An antibody Fv against an Amycolatopsis acyl carrier protein

The starting design was an antibody Fv, with its heavy chain (HC) on an acidic stretch of the target and its light chain (LC) against a neighbouring helix and loop. The target was the 3-oxoacyl-ACP synthase acyl carrier protein from Amycolatopsis. Nothing was measured in a lab: every structure was computed, and each effect was called from the predicted interface.

Target sequence: MLTLEDLKQVLRTCGTDESVDLDGDILDVEMAELGYDSLAVLEIAARLQQRSGRGIPEEVTAESMTLRQLLGYINNPVGIA

Starting design: VH: EVKLHQSGAELVNPGASVKISCKAPGYTITSFRMEWVKQRPGHGLEWIGEIYLYVNKINYNEKFKDKATFTADTSSNTAYMQLSSLTSDDSAVYYCAKNKAEYWGQGTTVTVSS VL: DIELTQSPSSMYASLGERVTITCKASQDIRANVNWFQQKPGKSPKTLIYHAVLLKDGVPSRFSGSGSGQDYSLIISSLEFEDMGIYYCLQSYSTPYTFGGGTKLELK

Predicted complex (target, then binder):
């Protein structure tokens, strides 16, 4: 089960917009507004899959997702199809 | 559990205005998307619009752009919806919601007297 | 505007029965669907967000499924407390829109 801190480590590795405070209240902010485009979000999801063994279907993976939604898919991968 | 708290019920005269407040204790209103929703029997649920202070955007449903005005007071961490020029069609329960309606307020009943 | 067609508009079901409620969008909404329950005189309670994610504190008998334009809410074994009206909501594109609701009644 991945935590918010695990997710933040991955975000830092993928590069963080210097204007974004990853220690702020950002769980419910869309990834696009945190500076991640659709390609970056796919890379982040792939790295999280390597850590957890669970993935997010590409057809639902988008920069419009929040960090909470991303963690939800990674930690509770039921019902996708 | 996130709990949104709205101001109390309003009984108002036609032509008046009303201002409904919404608070999300434990969360800063600049850090999430807040929606406003109208519910009236026979008309279902209607999205009035959203205020998203993280990106300084307000989006109104075109149907409500001349009826509703969203504001916020960051010093009191409170969001508001003002409804103007009230008519009987404005009698409804109004909700604030958070994160694309993942969480809901308790609702505020507005009754416009006949 | 994106239309959500919710089916059925009402239904009767017995305790322990599997219940399926569907929501069809007029276009692909990429899993941007919430499901919520409303009991008479009460505020809505979201059960499922982003098509398939179960909200904390919601019983595991609830689940969501679907992709593209077609989404479902499933109650695996109906309980008495599950009576009420169920709605879907899309948040893919503004204005956000709601399904017409499904009234679930005891048979």
């Amino acid at each position: 089960m991945l935590t918010l801190e695990d997710l933040k480590q991955v975000l830092r590795t993928c590069g963080t917009d210097e204007s974004v405070d990853l220690d702020g209240d950002i769980l419910d902010v869309e990834m696009a507004e945190l500076g991640y485009d659709s390609l970056a979000v796919l890379e982040i999801a792939a790295r999280l899959q390597q850590r957890s063994g669970r993935g997010i279907p590409e057809e639902v993976t988008a920069e419009s997702m929040t960090l909470r939604q991303l963690l939800g898919y990674i930690n509770n991968p039921v019902g996708i199809a | 559990e996130v709990k949104l708290h709205q101001s109390g019920a309003e009984l108002v005269n036609p032509g008046a205005s009303v201002k409904i407040s919404c608070k999300a204790p434990g969360y800063t209103i600049t850090s999430f998307r807040m929606e406003w929703v109208k519910q009236r029997p026979g008309h279902g649920l209607e999205w009035i619009g959203e205020i998203y202070l993280y990106v300084n955007k307000i989006n109104y449903n075109e149907k409500f752009k001349d009826k509703a005005t969203f504001t916020a007071d960051t010093s009191s961490n409170t969001a508001y919806m003002q409804l103007s020029s009230l008519t009987s069609d404005d009698s409804a329960v109004y909700y604030c919601a958070k994160n694309k309606a993942e969480y809901w307020g308790q609702g505020t009943t507005v009754t416009v007297s006949s | 505007d994106i239309e959500l067609t919710q089916s059925p508009s009402s239904m009767y079901a017995s305790l322990g029965e599997r219940v399926t409620i569907t929501c069809k969008a007029s276009q692909d909404i990429r899993a941007n669907v919430n499901w919520f329950q409303q009991k008479p005189g009460k505020s809505p309670k979201t059960l499922i967000y982003h098509a398939v994610l179960l909200k904390d504190g919601v019983p595991s008998r609830f689940s969501g499924s679907g992709s593209g334009q077609d989404y479902s809410l499933i109650i695996s074994s109906l309980e008495f407390e599950d009576m009420g009206i169920y709605y879907c909501l899309q948040s893919y594109s503004t204005p956000y829109t709601f399904g017409g609701g499904t009234k679930l009644e005891l048979k």

I number each chain sequentially, without an antibody numbering scheme. Binder residues carry HC or LC, and unlabelled residues are the target's.

At the outset, HC Arg33 and HC Lys100 formed salt bridges with Glu30, which also took a hydrogen bond from HC Tyr52. HC Lys98 paired with Asp28, while HC Tyr54 and HC Val55 leaned on Glu33. LC Tyr49, LC His50, LC Val52 and LC Leu53 covered the helix bearing Gln69, Gly72 and Tyr73. Each round was built on the best design so far, the incumbent, and compared with it.

Round 1 made HC Y103I in CDR-H3, where the tyrosine grazed Arg68. After this mutation, the binder was predicted to bind about as before. The isoleucine had no steady contact, and the HC Lys100 bridge to Glu30 and LC Tyr49 packing on Gln69 dropped out. The ring seemed to contribute little, but a tie left the incumbent in place.

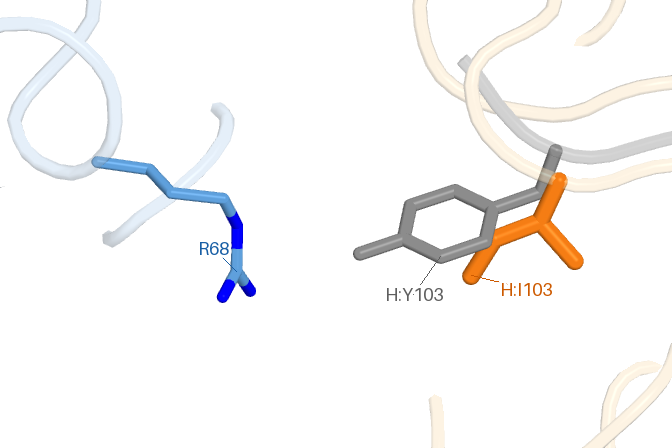
HC Y103I near Arg68, with the old side chain gray, the new one orange and target residues blue. Here and below, any dashes link polar atoms that lie close in one sampled model; only those that persist from model to model count as bonds in the text.

Round 2 tried HC Y27D in CDR-H1, replacing a tyrosine that brushed Asp25 and Asp28. The variant behaved in the model as the incumbent's equal. The aspartate sat near the like charge of Asp25, a repulsion perhaps softened by water at the edge of the interface.

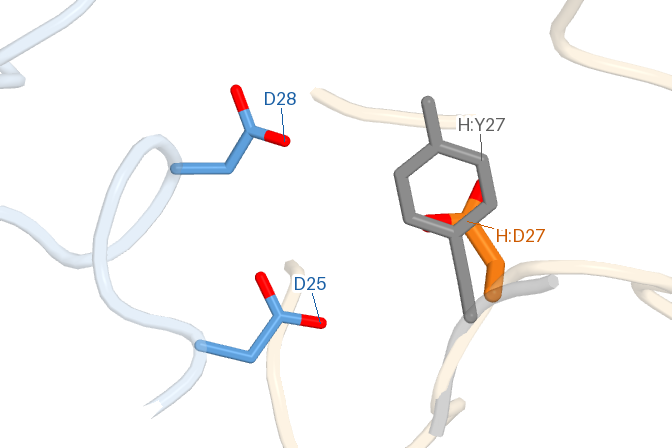
HC Y27D with Asp25 and Asp28.

Round 3 combined HC R33E in CDR-H1 with HC Y54W in CDR-H2. The arginine had bridged to Glu30, and the tyrosine had rested on Val29 and Glu33. With both included, the binder was expected to underperform the incumbent. HC Glu33 now faced Glu30, acid against acid, and the tryptophan reached only Val29. HC Tyr52 lost Glu30, although HC Lys57 picked it up. Charge reversal was a plausible cause, but either mutation could have hurt.

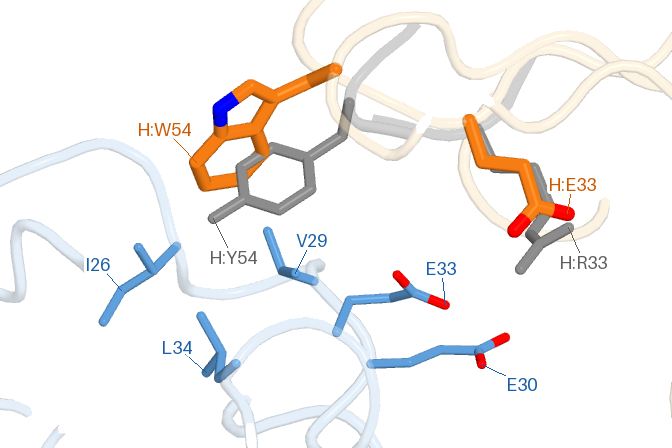
HC R33E and HC Y54W with Val29, Glu30, Glu33 and nearby target residues.

Round 4 made HC R33Q alone, changing that same partner of Glu30. The computed binding call was a loss. Glutamine found no steady contact, HC Tyr52 again let go of Glu30, and HC Tyr54 slipped off Glu33. Since simply removing the charge hurt, the arginine probably both anchored Glu30 and helped seat CDR-H2.

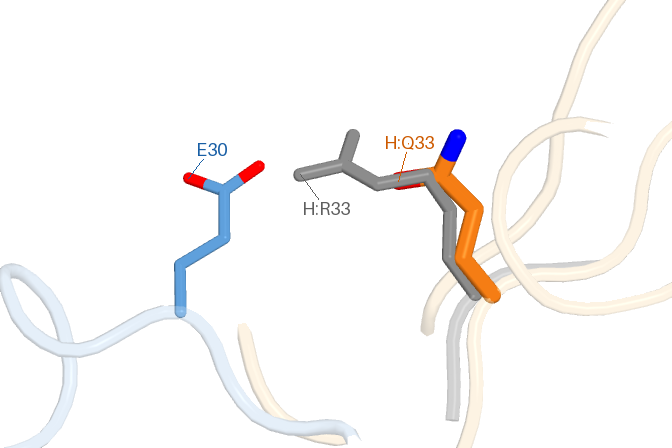
HC R33Q with Glu30.

Round 5 introduced HC N99S in CDR-H3, where asparagine lay against Asp28 and hydrogen-bonded to it. If I had to sum up the prediction in a word, it was better, and this became the incumbent. Serine still touched Asp28 but made no hydrogen bond, and HC Glu102 came close to that same acid. Those contacts did not explain the gain; the smaller side chain may have suited the loop.

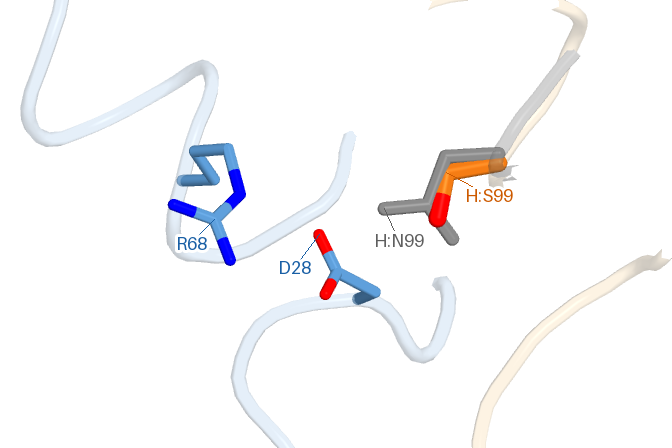
HC N99S with Asp28 and Arg68.

Round 6 made HC Y54L, exchanging the ring that lay across Val29 and Glu33. Afterwards, the binder was predicted to bind more loosely. Leucine kept only Val29, as tryptophan had. Tyrosine's shape and polar tip may have fitted this partly greasy, partly charged patch better.

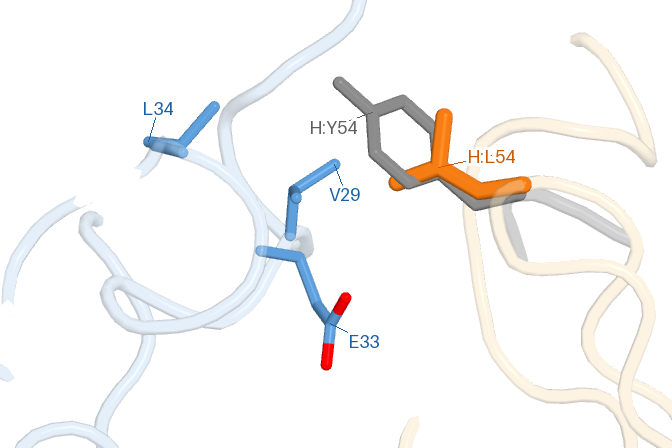
HC Y54L with Val29, Glu33 and Leu34.

Round 7 moved to CDR-L2 with LC V52P, where valine sat against Tyr73 and Val78. The variant was modelled as equivalent to the incumbent. Proline touched the same residues, suggesting that another compact nonpolar side chain could do the job.

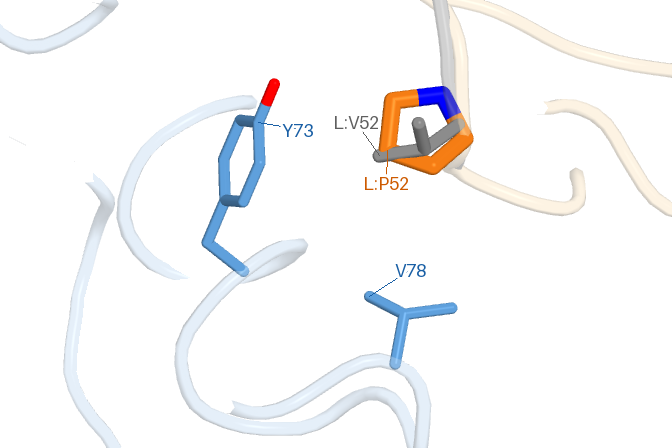
LC V52P with Tyr73 and Val78.

Round 8 paired HC A101I in CDR-H3 with LC K55M in CDR-L2. Neither original residue had a steady target contact. With this pair included, the binder was expected to outbind the incumbent, and both were carried forward. The new residues made no steady contact either, and HC Ser99 eased away from Asp28, so contacts offered no explanation. Added hydrophobic packing might have steadied the binder's own loops, but neither mutation could be credited alone.

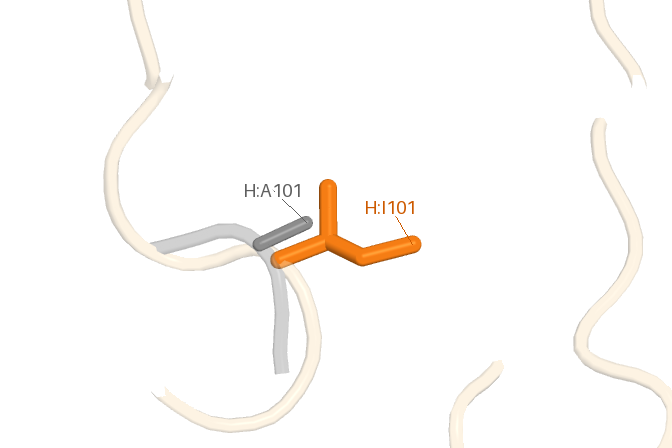
HC A101I, with no target residue close enough to be drawn.

Round 9 tested HC K100H, at the CDR-H3 lysine bridging to Glu30. The predicted binding call was no change. Histidine lay against Glu30 and hydrogen-bonded to it, while HC Ser99 returned to Asp28. A salt bridge was apparently optional here.

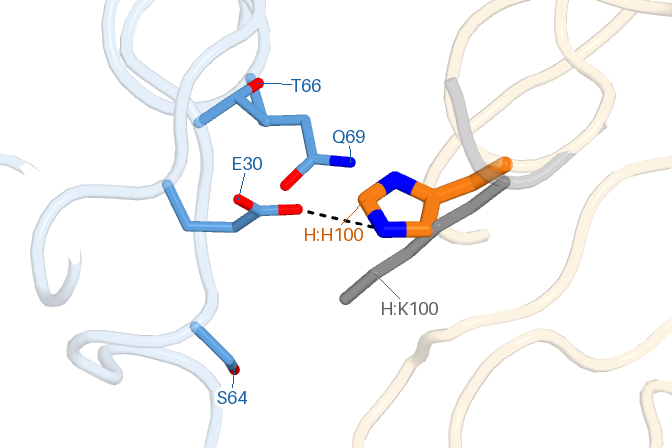
HC K100H with Glu30, Ser64, Thr66 and Gln69.

Round 10 tried HC Y103L, revisiting the tyrosine that skimmed Arg68. In a word, the prediction was neutral. Like isoleucine, leucine had no lasting contact, again suggesting that this position contributed little.

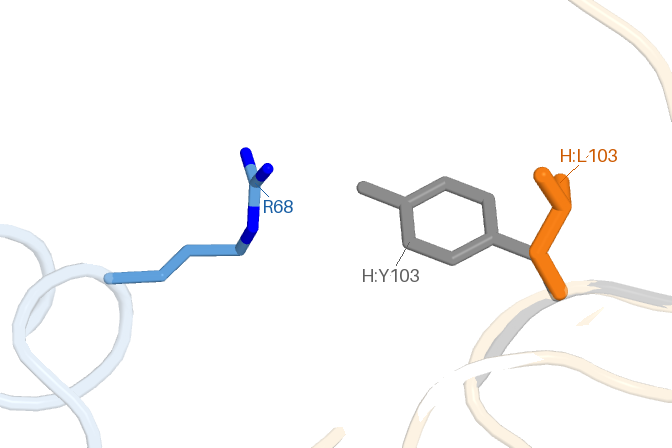
HC Y103L with Arg68.

Round 11 combined HC Y52F in CDR-H2 with LC V52A. The tyrosine had packed against Glu30 and hydrogen-bonded to it, and the valine had touched Tyr73. After both mutations, the binder was predicted to bind more weakly. Phenylalanine shifted to Val29 and Glu33, and alanine to Val78 and Ile80. HC Arg33 gained a bridge to Glu33, but CDR-H1 lost its hydrogen bonds to Asp25. The missing hydroxyl may have let the interface slide, though the alanine could have shared the blame.

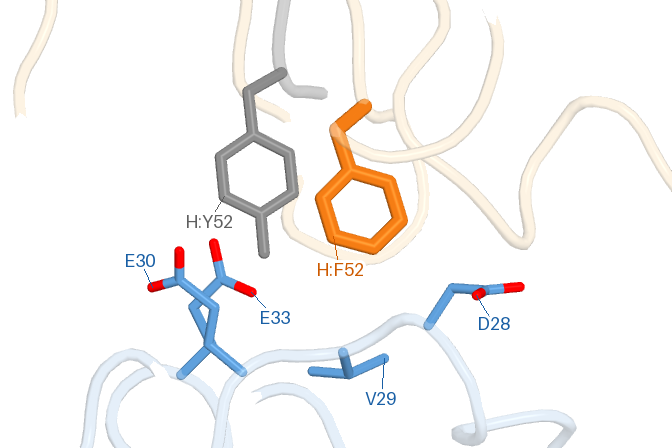
HC Y52F with Asp28, Val29, Glu30 and Glu33.

Round 12 made HC S99P, where serine now only just reached Asp28. The variant behaved in the model as a compromised binder. Proline pressed on Asp28 and HC Lys100 gained a hydrogen bond to the Ser64 backbone, while HC Glu102 lost its bond to Gln69. Proline's rigid backbone may have bent CDR-H3 unfavorably.

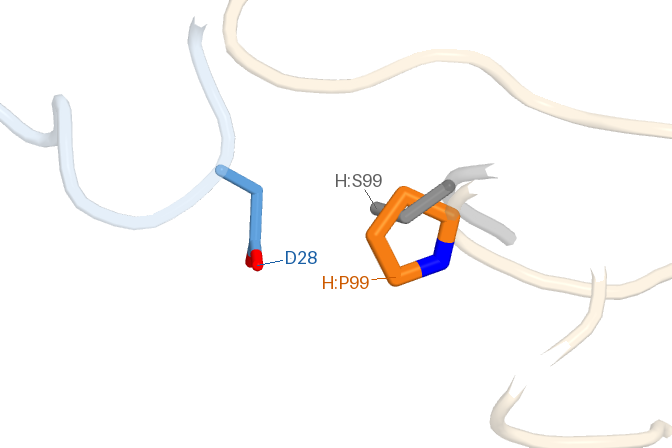
HC S99P with Asp28.

Round 13 tried LC R30K in CDR-L1, whose arginine hydrogen-bonded to the Glu59 backbone. With lysine included, the binder was expected to track the incumbent closely. It merely brushed Glu59 and Val60, so that hydrogen bond seemed dispensable, at least with the positive charge retained.

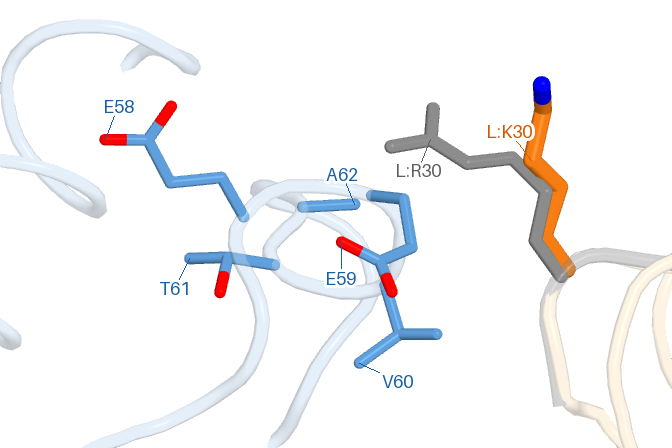
LC R30K beside the target loop from Glu58 to Ala62.

Round 14 paired HC Y52R with LC V52P, changing the tyrosine bonded to Glu30 and the valine on Tyr73. The computed binding call was a loss. Arginine bridged to Glu33 instead of Glu30, while proline touched Tyr73 and Gly79. Because that proline had been neutral on an earlier incumbent, the arginine was the likelier cause: a new salt bridge apparently could not replace the tyrosine's hold.

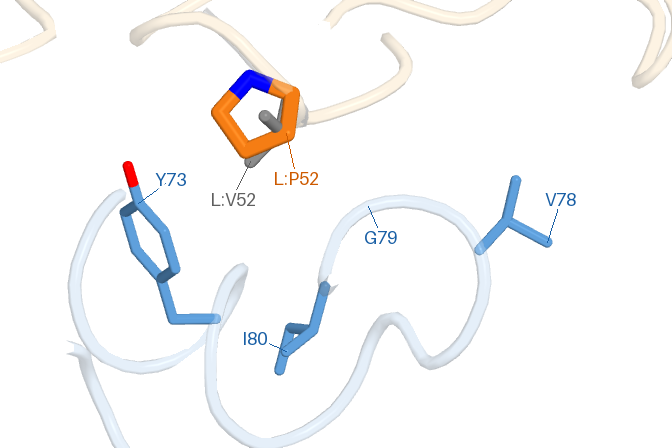
LC V52P with Tyr73, Val78, Gly79 and Ile80.

Round 15 made HC S31T in CDR-H1, where serine rested on Asp25 and hydrogen-bonded to its backbone. My word for the prediction was neutral. Threonine also touched and bonded to Asp25, though HC Thr28 lost its backbone bond there. Either small hydroxyl residue seemed to serve.

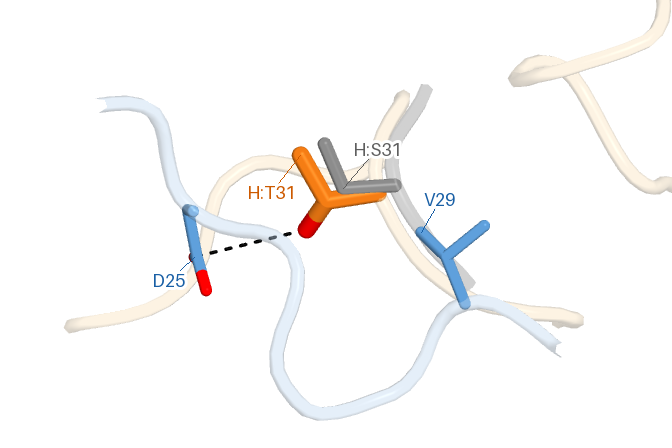
HC S31T with Asp25 and Val29.

Round 16 tested HC T28R, at that CDR-H1 threonine whose backbone bonded to Asp25. After the mutation, the binder was predicted to bind much as before. Arginine only grazed Asp25 and formed no salt bridge, so a positive charge near an acid was evidently not enough.

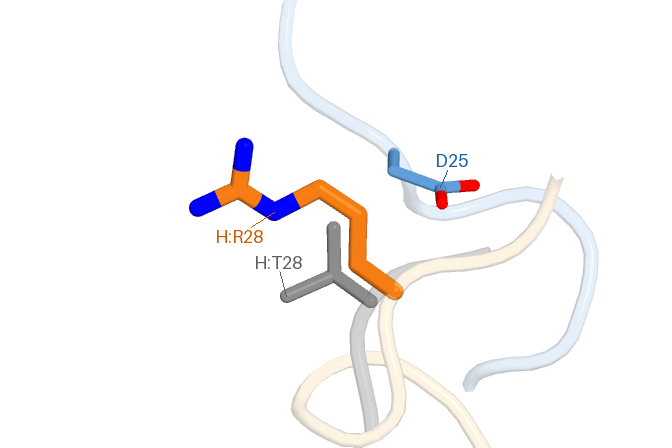
HC T28R with Asp25.

Round 17 combined HC K100R with LC V52P, replacing the lysine paired with Glu30 and the valine against Tyr73. The variant was modelled as a match for the incumbent. Arginine left Glu30 to hydrogen-bond with the Ser64 backbone, and proline stayed on Tyr73. This fitted the earlier signs that both positions had some latitude.

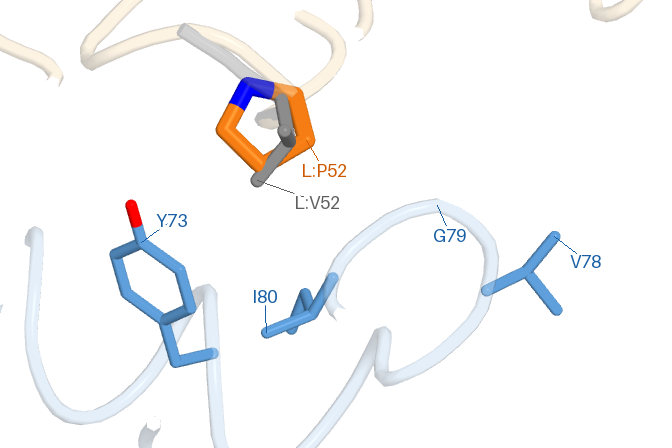
LC V52P against Tyr73 and the Val78 to Ile80 stretch.

Round 18 made HC E102L in CDR-H3, where glutamate hydrogen-bonded to Gln69 but sat near the like charge of Asp28. With leucine included, the binder was expected to keep level with the incumbent. Leucine lay against Arg68, HC Ser99 bonded to Asp28, and HC Tyr103 bonded to Arg68. These contacts and the relieved repulsion may have just offset the lost bond to Gln69.

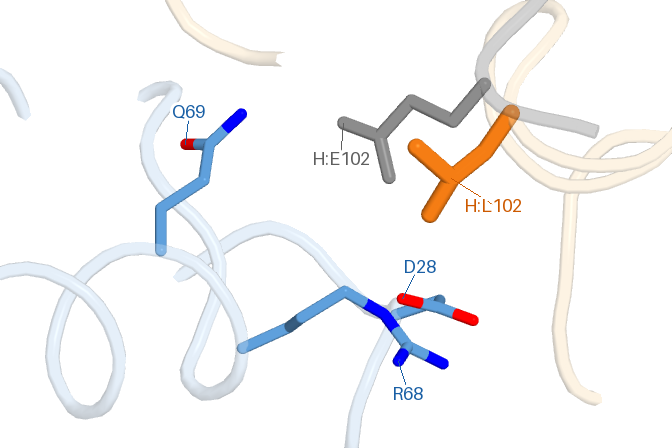
HC E102L with Asp28, Arg68 and Gln69.

The best design overall was the round 8 incumbent, carrying HC N99S, HC A101I and LC K55M. It was predicted to bind far better than the start, with a confidently modelled interface.

Final design: VH: EVKLHQSGAELVNPGASVKISCKAPGYTITSFRMEWVKQRPGHGLEWIGEIYLYVNKINYNEKFKDKATFTADTSSNTAYMQLSSLTSDDSAVYYCAKSKIEYWGQGTTVTVSS VL: DIELTQSPSSMYASLGERVTITCKASQDIRANVNWFQQKPGKSPKTLIYHAVLLMDGVPSRFSGSGSGQDYSLIISSLEFEDMGIYYCLQSYSTPYTFGGGTKLELK

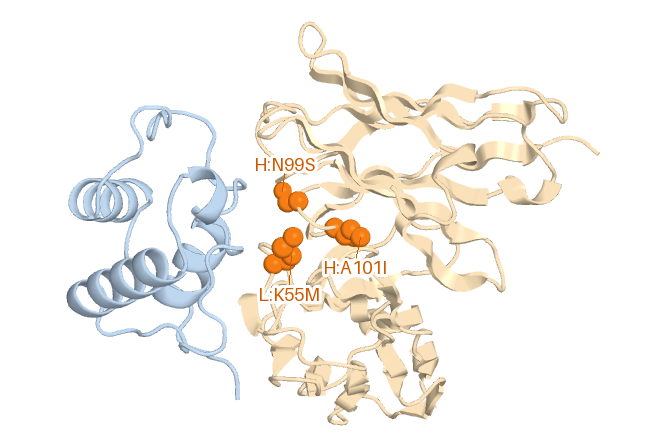
The final complex, with the target pale blue, the binder pale orange and side chains that differ from the start as orange spheres.

So what did this target want? The predictions favored holding Glu30 with arginine at HC 33 and, on evidence from paired mutations, tyrosine at HC 52, with another tyrosine at HC 54 spanning Val29 and Glu33. HC Lys98 on Asp28, and LC Tyr49, LC His50 and LC Leu53 on the target helix, also carried the modelled interface but were never varied. Lysine, histidine or arginine served at HC 100, a small hydroxyl residue at HC 31, and valine or proline at LC 52.

The predicted gains came from serine at HC 99 and the hydrophobic pair HC Ile101 and LC Met55, none of which ended with a steady target contact. The predictions argued against removing the positive charge at HC 33, replacing either CDR-H2 tyrosine, or putting proline at HC 99.